Student: How does a binder grip a site where greasy strands lie beside loops full of charges and backbone groups? The target is UPF0180 protein ABC2430 from Shouchella clausii.

Target sequence: MAKIGVQSNLSDVQQELQSKGYEVVQIENEQDGQDCECCIVSGRNADVAGISVPGQMSIIHAEGLSAEEIGQRVDEIVTQH

Starting minibinder, 82 residues: MSRKERYQAILRRGARVAALVPGDDSLNYGMRVDSFSDETLARKIRRYAQFILEALEEGDTVSAFFLKLELKALIRELARRQ

Co-folded model of the target and the binder:
């Protein structure tokens, strides 16, 4: 099952992703994102920076998105193989 | 200032801001940015550099680190085109 990093202050996102069956790793520092398929961090979602690359880590910025919307984006990234 | 000179200035500032963020950026991070125009890449580099400075001002080093990964990918692509 895909390992998803979530910045520690985003507890609603963590709960949503766990309910979907993902292994969630709390991110307290930069090293905690190792081996994660995707990392969810606080801060602005001003523009999508680019398109995720299968097999490499992606980043989602949480501001302005619900936990459900973030879960949908994670589902899309994980299934894009 | 020519477009090329402006892009070089944006690239240099972006690199200086990225250097402010501690942490090993050897994570297996990937993002495709090849579909963006040069001007879009330049705008994103400026915006992401500003986001990093704001995160550092707030003490949010985690956010700054992940923004650094994205900024460096944008810089690499625009620099490759020059």
């Amino acid at each position: 099952m895909a390992k998803i990093g979530v910045q520690s202050n985003l507890s609603d996102v963590q709960q949503e992703l766990q309910s979907k069956g993902y292994e969630v790793v709390q991110i307290e520092n930069e090293q905690d994102g190792q081996d994660c398929e995707c990392c969810i961090v606080s801060g602005r979602n001003a523009d999508v920076a680019g398109i995720s690359v299968p097999g490499q880590m992606s980043i989602i910025h949480a501001e302005g998105l619900s936990a459900e919307e973030i879960g949908q984006r994670v589902d899309e990234i994980v299934t894009q193989h | 200032m020519s477009r090329k000179e402006r892009y070089q200035a944006i690239l240099r500032r972006g690199a200086r801001v990225a250097a402010l963020v501690p942490g090993d950026d050897s994570l297996n991070y990937g993002m495709r940015v090849d579909s963006f125009s040069d001007e879009t890449l330049a705008r994103k580099i400026r915006r992401y550099a500003q986001f990093i400075l704001e995160a550092l001002e707030e003490g949010d080093t985690v956010s700054a680190f992940f923004l650094k990964l994205e900024l460096k990918a944008l810089i690499r692509e625009l620099a490759r085109r020059q």

Tutor: It must cover nonpolar surface while giving buried polar groups partners. All structures and outcomes here are computed, not measured. Residues are the binder's unless I call them the target's, and each step is compared with the incumbent, the best design so far.

Student: What happens to binding with aspartate 60 to leucine?

Tutor: It is predicted to go down. Asp60, in a loop, hydrogen-bonds to target Gln7 and Ser42. Leucine cannot, and finds no lasting contact instead.

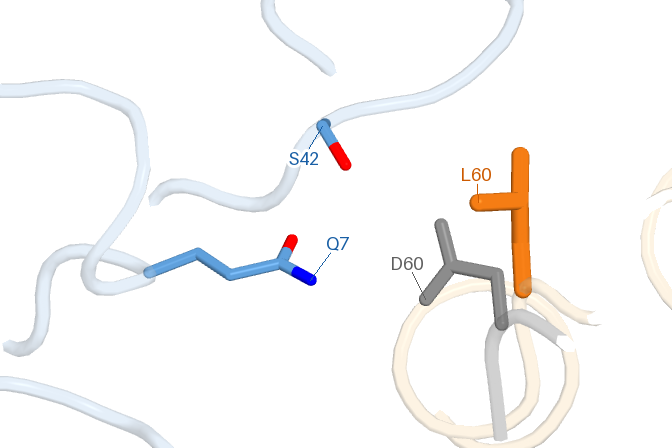
Aspartate 60 to leucine, with the old side chain gray, the new one orange, and target Gln7 and Ser42 blue. Each close-up shows one of several predicted models, with close polar atoms joined by dashes; the description keeps to bonds found in a majority of the models.

Student: Would you keep serine 63 to threonine with phenylalanine 65 to tryptophan?

Tutor: Either way; predicted binding hardly shifts, so the incumbent stays. In helix 3, Thr63 still bonds to target Ser42 and adds target Gly43, while either ring at 65 rests on target Glu30.

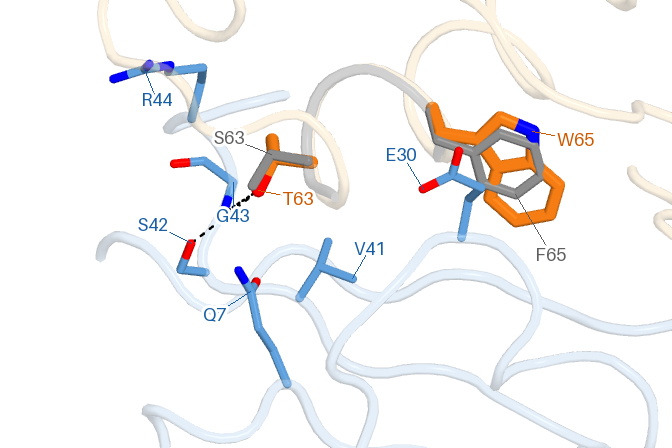
Serine 63 to threonine and phenylalanine 65 to tryptophan, with target Glu30, Ser42 and Gly43.

Student: Assess whether tyrosine 29 to leucine with phenylalanine 66 to threonine damages binding.

Tutor: It does, severely, in the prediction, and no reliable arrangement emerges. Loop residue Tyr29 and helix 3's Phe66 both cover target Met57 and Ile59, and Phe66 also reaches target Ile27, Cys39 and Val41. Smaller replacements probably underfill this greasy patch.

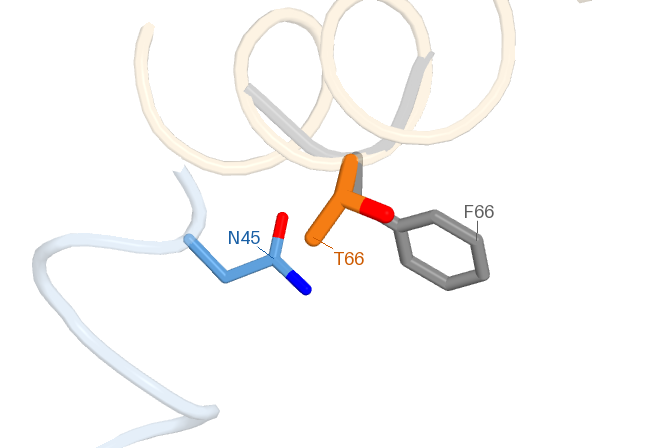
Phenylalanine 66 to threonine, with target Asn45 and the old binder overlaid on the new pose.

Student: Predict the effect of serine 26 to tyrosine on complex formation.

Tutor: It is predicted to be favoured, making this the incumbent. Ser26, in a loop, has no steady partner. Tyr26 hydrogen-bonds to the backbone of target Glu30, Gly33 and Gln34 and lies against target Gln31 and Met57. A ring with a hydroxyl seems suited to this mixed surface.

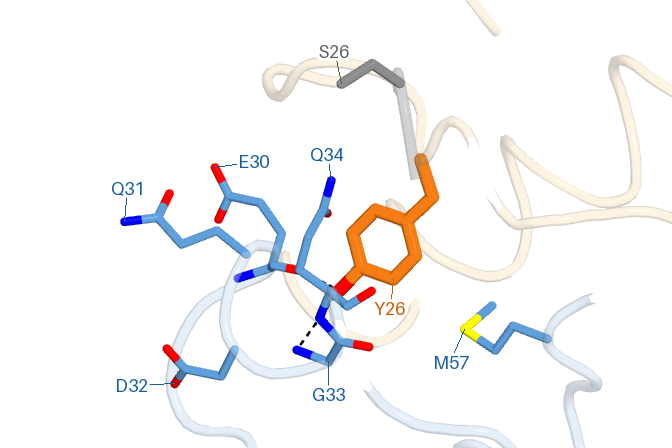
Serine 26 to tyrosine, with target Glu30, Gly33, Gln34 and Met57.

Student: What is your best estimate for aspartate 24 to glutamate with tyrosine 48 to histidine?

Tutor: Binding weakens greatly, by this estimate. Loop residue Asp24 has no regular contact, while Tyr48, in helix 2, touches target Ala46 and Ala49 and bonds to target Asp47's backbone. The variant's placement is too uncertain to explain the loss.

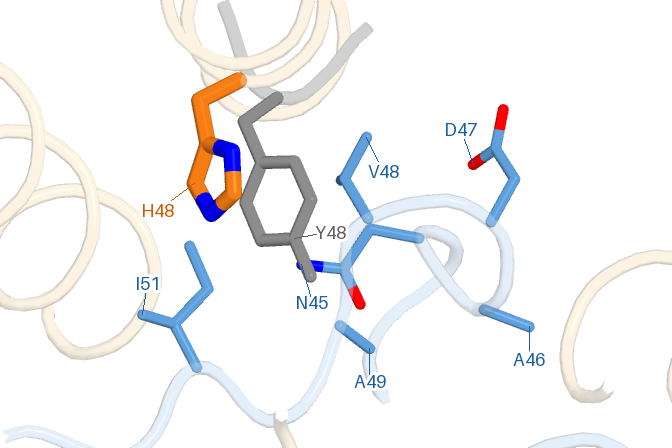
Tyrosine 48 to histidine, with target Ala46, Asp47 and Ala49.

Student: If we change tyrosine 26 to serine, tyrosine 48 to arginine and serine 63 to threonine, do we lose affinity?

Tutor: Yes, predicted affinity falls. Arg48 gains a salt bridge with target Asp47, and Thr63 a bond to target Gln7, but these apparently cannot repay the loss of both rings.

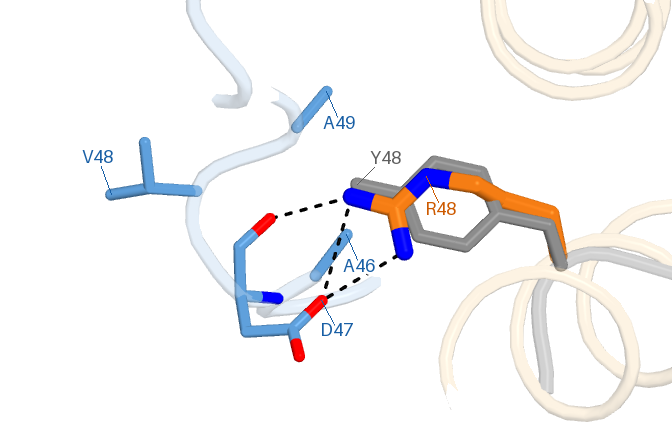
Tyrosine 48 to arginine, with target Ala46, Asp47 and Ala49.

Student: What happens with tyrosine 48 to histidine and leucine 67 to tyrosine?

Tutor: Binding is predicted to go up, and both are carried forward. His48 holds no steady contact. Tyr67, in helix 3, retains leucine's contact with target His61 and adds a hydrogen bond to target Arg44's backbone. That may help, though neither substitution is isolated. Histidine at 48 is evidently tolerable in this company.

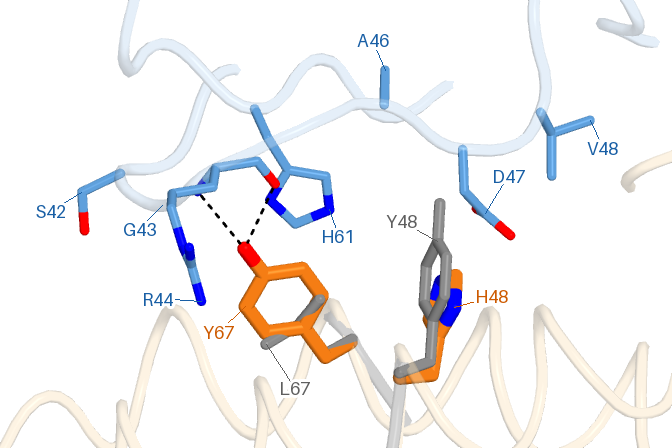
Tyrosine 48 to histidine and leucine 67 to tyrosine, with target Arg44, Asp47 and His61.

Student: Would you keep proline 22 to asparagine, phenylalanine 51 to aspartate and glutamate 54 to tyrosine?

Tutor: Drop them; modelled binding suffers badly, with no dependable fit. Loop residue Pro22 only grazes target Glu30. In helix 2, Phe51 leans on target Arg44 and Glu54 pairs with its charge, so disturbing both may be costly.

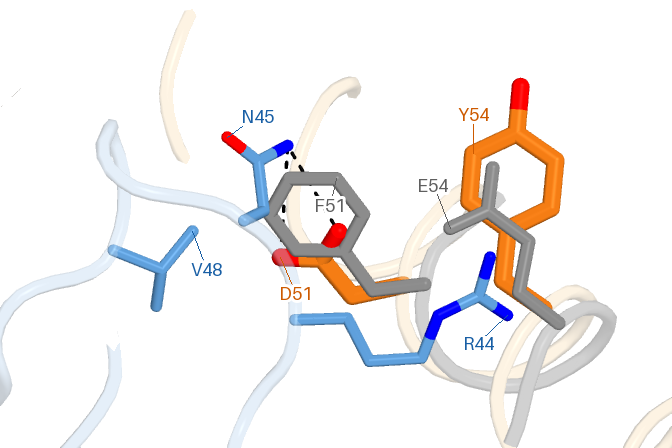
Phenylalanine 51 to aspartate and glutamate 54 to tyrosine, with target Arg44, Asn45 and Val48.

Student: Does tyrosine 26 to serine with threonine 61 to serine damage binding?

Tutor: It does; computed binding suffers. Position 61, in helix 3, has no steady partner either way, whereas Ser26 gives up tyrosine's packing and its bonds to target Glu30 and Gly33.

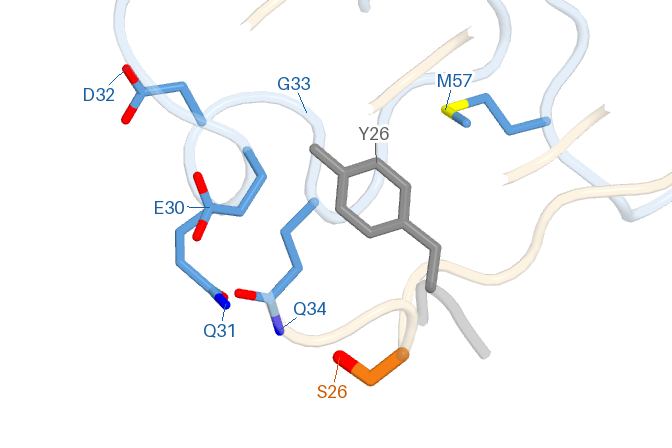
Tyrosine 26 to serine, with target Glu30, Gly33 and Met57.

Student: And your prediction for tyrosine 26 to serine alone?

Tutor: Complex formation is predicted to be disfavoured, which isolates the tyrosine's value. Neighbouring Leu27 takes up contact with target Gln34 and Met57, but seems an inadequate stand-in.

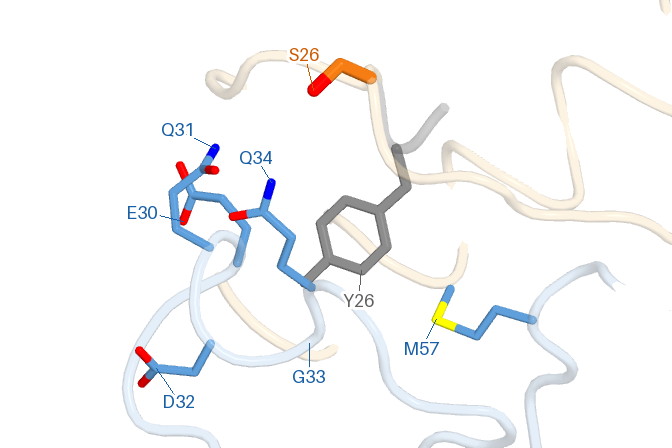
Tyrosine 26 to serine, with target Gln31, Gln34 and Met57.

Student: Could you estimate the effect of phenylalanine 66 to valine with glutamate 70 to tryptophan?

Tutor: Binding weakens sharply, by this estimate, leaving no trustworthy geometry. Valine probably cannot span Phe66's patch. One helical turn along, bulky tryptophan replaces a glutamate that touches target Ile59 and hydrogen-bonds to target His61. Either could matter.

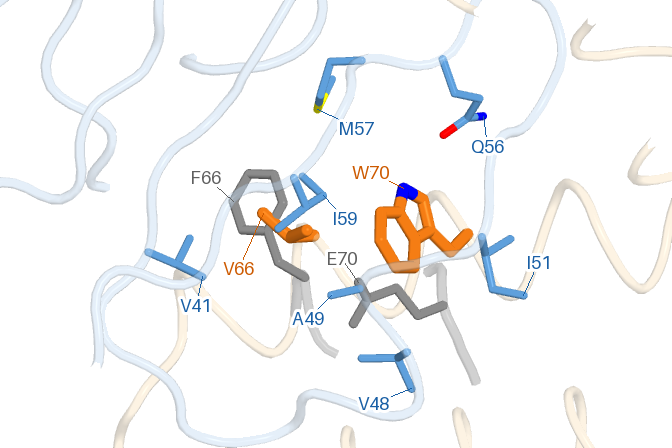
Phenylalanine 66 to valine and glutamate 70 to tryptophan, with target Val41, Met57 and Ile59.

Student: Do we lose affinity with tyrosine 26 to histidine and valine 62 to histidine?

Tutor: Yes, predicted affinity falls steeply, and the new contacts are uncertain. Histidine has less reach than Tyr26, and may crowd the spot where Val62, in helix 3, meets target Gln7, Ile27 and Asn29.

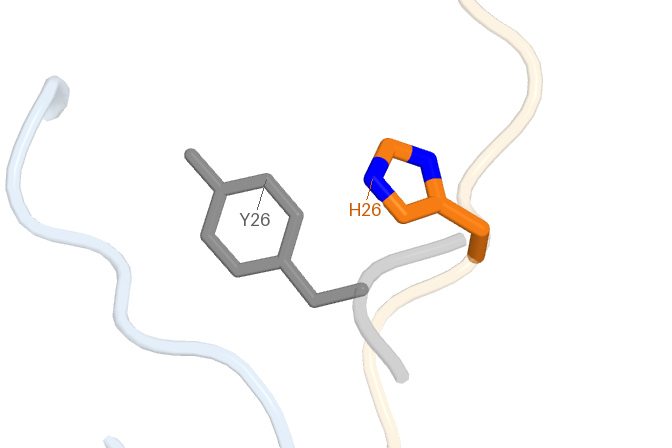
Tyrosine 26 to histidine, with the old binder overlaid on the new pose and no target residue near enough to draw.

Student: What happens with arginine 32 to glutamate, serine 35 to proline and serine 63 to threonine?

Tutor: Predicted binding rises slightly, and all three join the incumbent. In the loop, Glu32 still touches target Ile51 but loses the backbone bond to it and the contact with target Val53. Pro35 gives up a faint touch on target Ile51. Thr63 bonds to target Gln7 and rests on target Ser42 instead of bonding to its backbone. These contacts don't single out a cause.

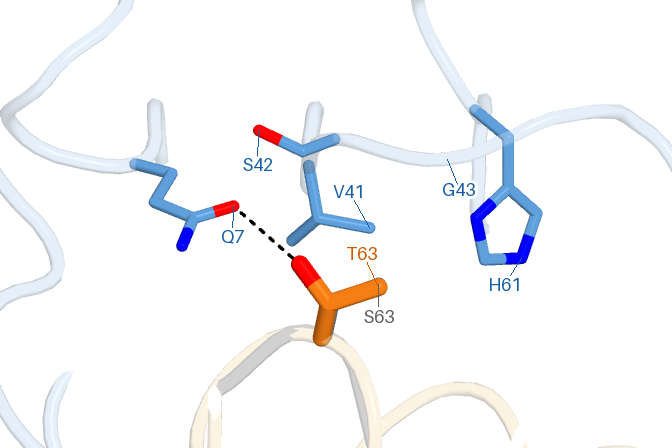
Serine 63 to threonine, with target Gln7 and Ser42.

Student: Would you keep arginine 43 to asparagine with phenylalanine 66 to leucine?

Tutor: Drop them; expected binding suffers greatly. Asn43, in helix 2, loses the salt bridge to target Asp47. Leu66 retains target Val41 and Ile59 but misses target Ile27 and Cys39. Both losses plausibly contribute.

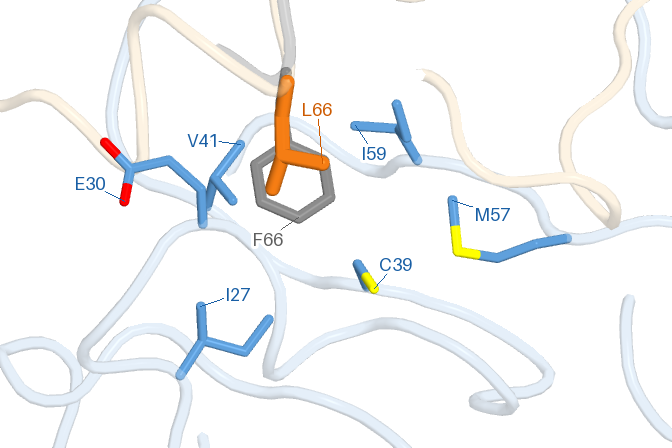
Phenylalanine 66 to leucine, with target Ile27, Cys39, Val41 and Ile59.

Student: Assess whether aspartate 24 to lysine, phenylalanine 51 to asparagine and threonine 61 to serine damage binding.

Tutor: They do, heavily, in the model, which cannot place the binder reliably. Asp24's backbone bonds to target Gln31, Phe51 covers target Arg44 and Ala46, and Thr61 has no partner. Charge reversal might unsettle the loop, but the cause is unresolved.

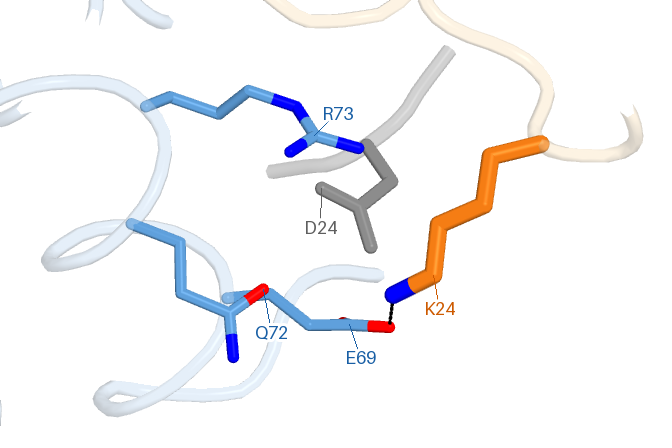
Aspartate 24 to lysine, with target Glu69, Gln72 and Arg73 and the old binder overlaid on the new pose.

Student: Predict the outcome of phenylalanine 51 to glutamine.

Tutor: Complex formation is predicted to be about unaffected, so the incumbent stays. Gln51 merely brushes target Ala46, and both it and Glu54 lose target Arg44. Bonds gained elsewhere, including Gly30 to target Met57, may compensate. The ring itself appears dispensable.

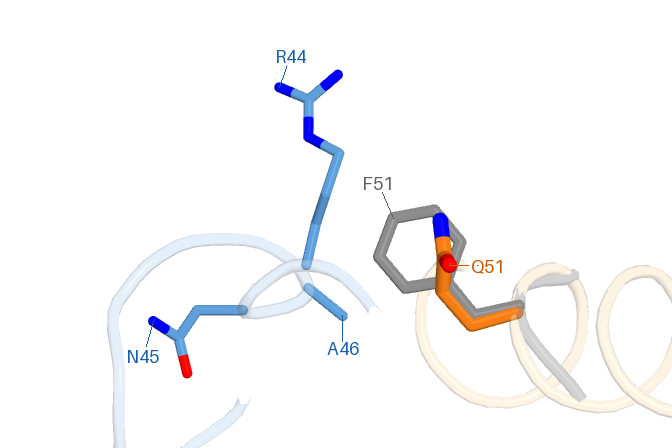
Phenylalanine 51 to glutamine, with target Arg44, Asn45 and Ala46.

Student: If we change tyrosine 26 to proline and glutamate 32 to proline, do we lose affinity?

Tutor: Yes, computed affinity falls. Pro32 keeps target Ile51 and adds target Val53, but Pro26 loses all the tyrosine's contacts, the likelier cause.

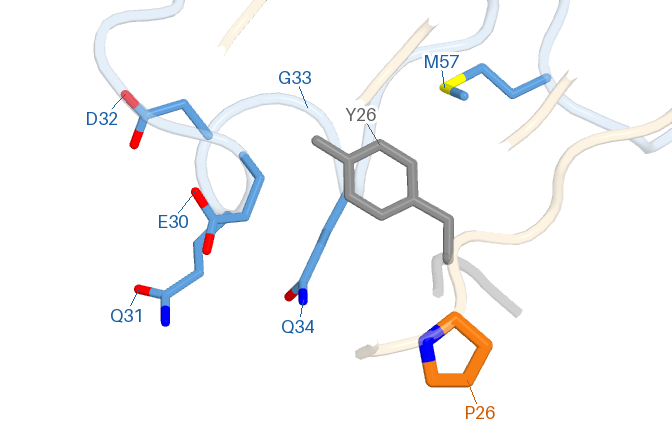
Tyrosine 26 to proline, with target Glu30, Gly33 and Met57.

Student: Which design is best overall?

Tutor: The incumbent with Tyr26, Glu32, Pro35, His48, Thr63 and Tyr67. It is predicted to bind far better than the start, with a confidently modelled interface.

Final sequence: MSRKERYQAILRRGARVAALVPGDDYLNYGMEVDPFSDETLARKIRRHAQFILEALEEGDTVTAFFYKLELKALIRELARRQ

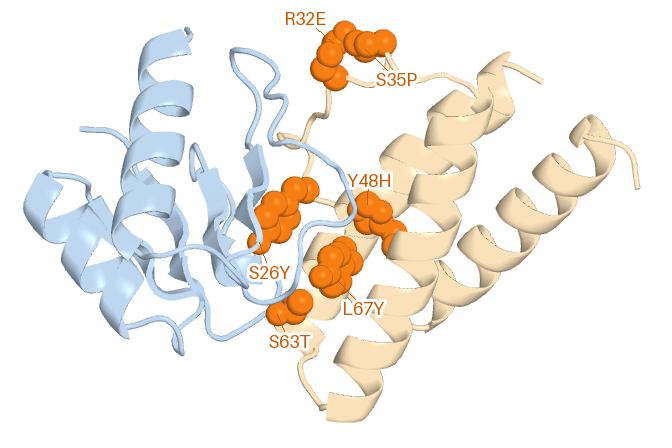
The final complex, with the target pale blue, the binder pale orange and side chains that differ from the start as orange spheres.

Student: What does this target want from a binder?

Tutor: Most clearly, the predictions favour tyrosine at 26, combining packing with hydrogen bonds to the target's backbone. They also favour phenylalanine at 66 over the hydrophobic strands, though its replacements all come with other substitutions. Tyr29, Leu69 and Glu70 help it cover target Ile59.

Around that core, they favour polar partners: aspartate at 60 for target Gln7 and, on evidence from combined substitutions, arginine at 43 for target Asp47, tyrosine at 67 for target Arg44's backbone and glutamate at 70 for target His61. Position 63 accepts serine or threonine, and 51 phenylalanine or glutamine. The predictions argue against removing the tyrosine at 26, shrinking 66 or making 60 greasy.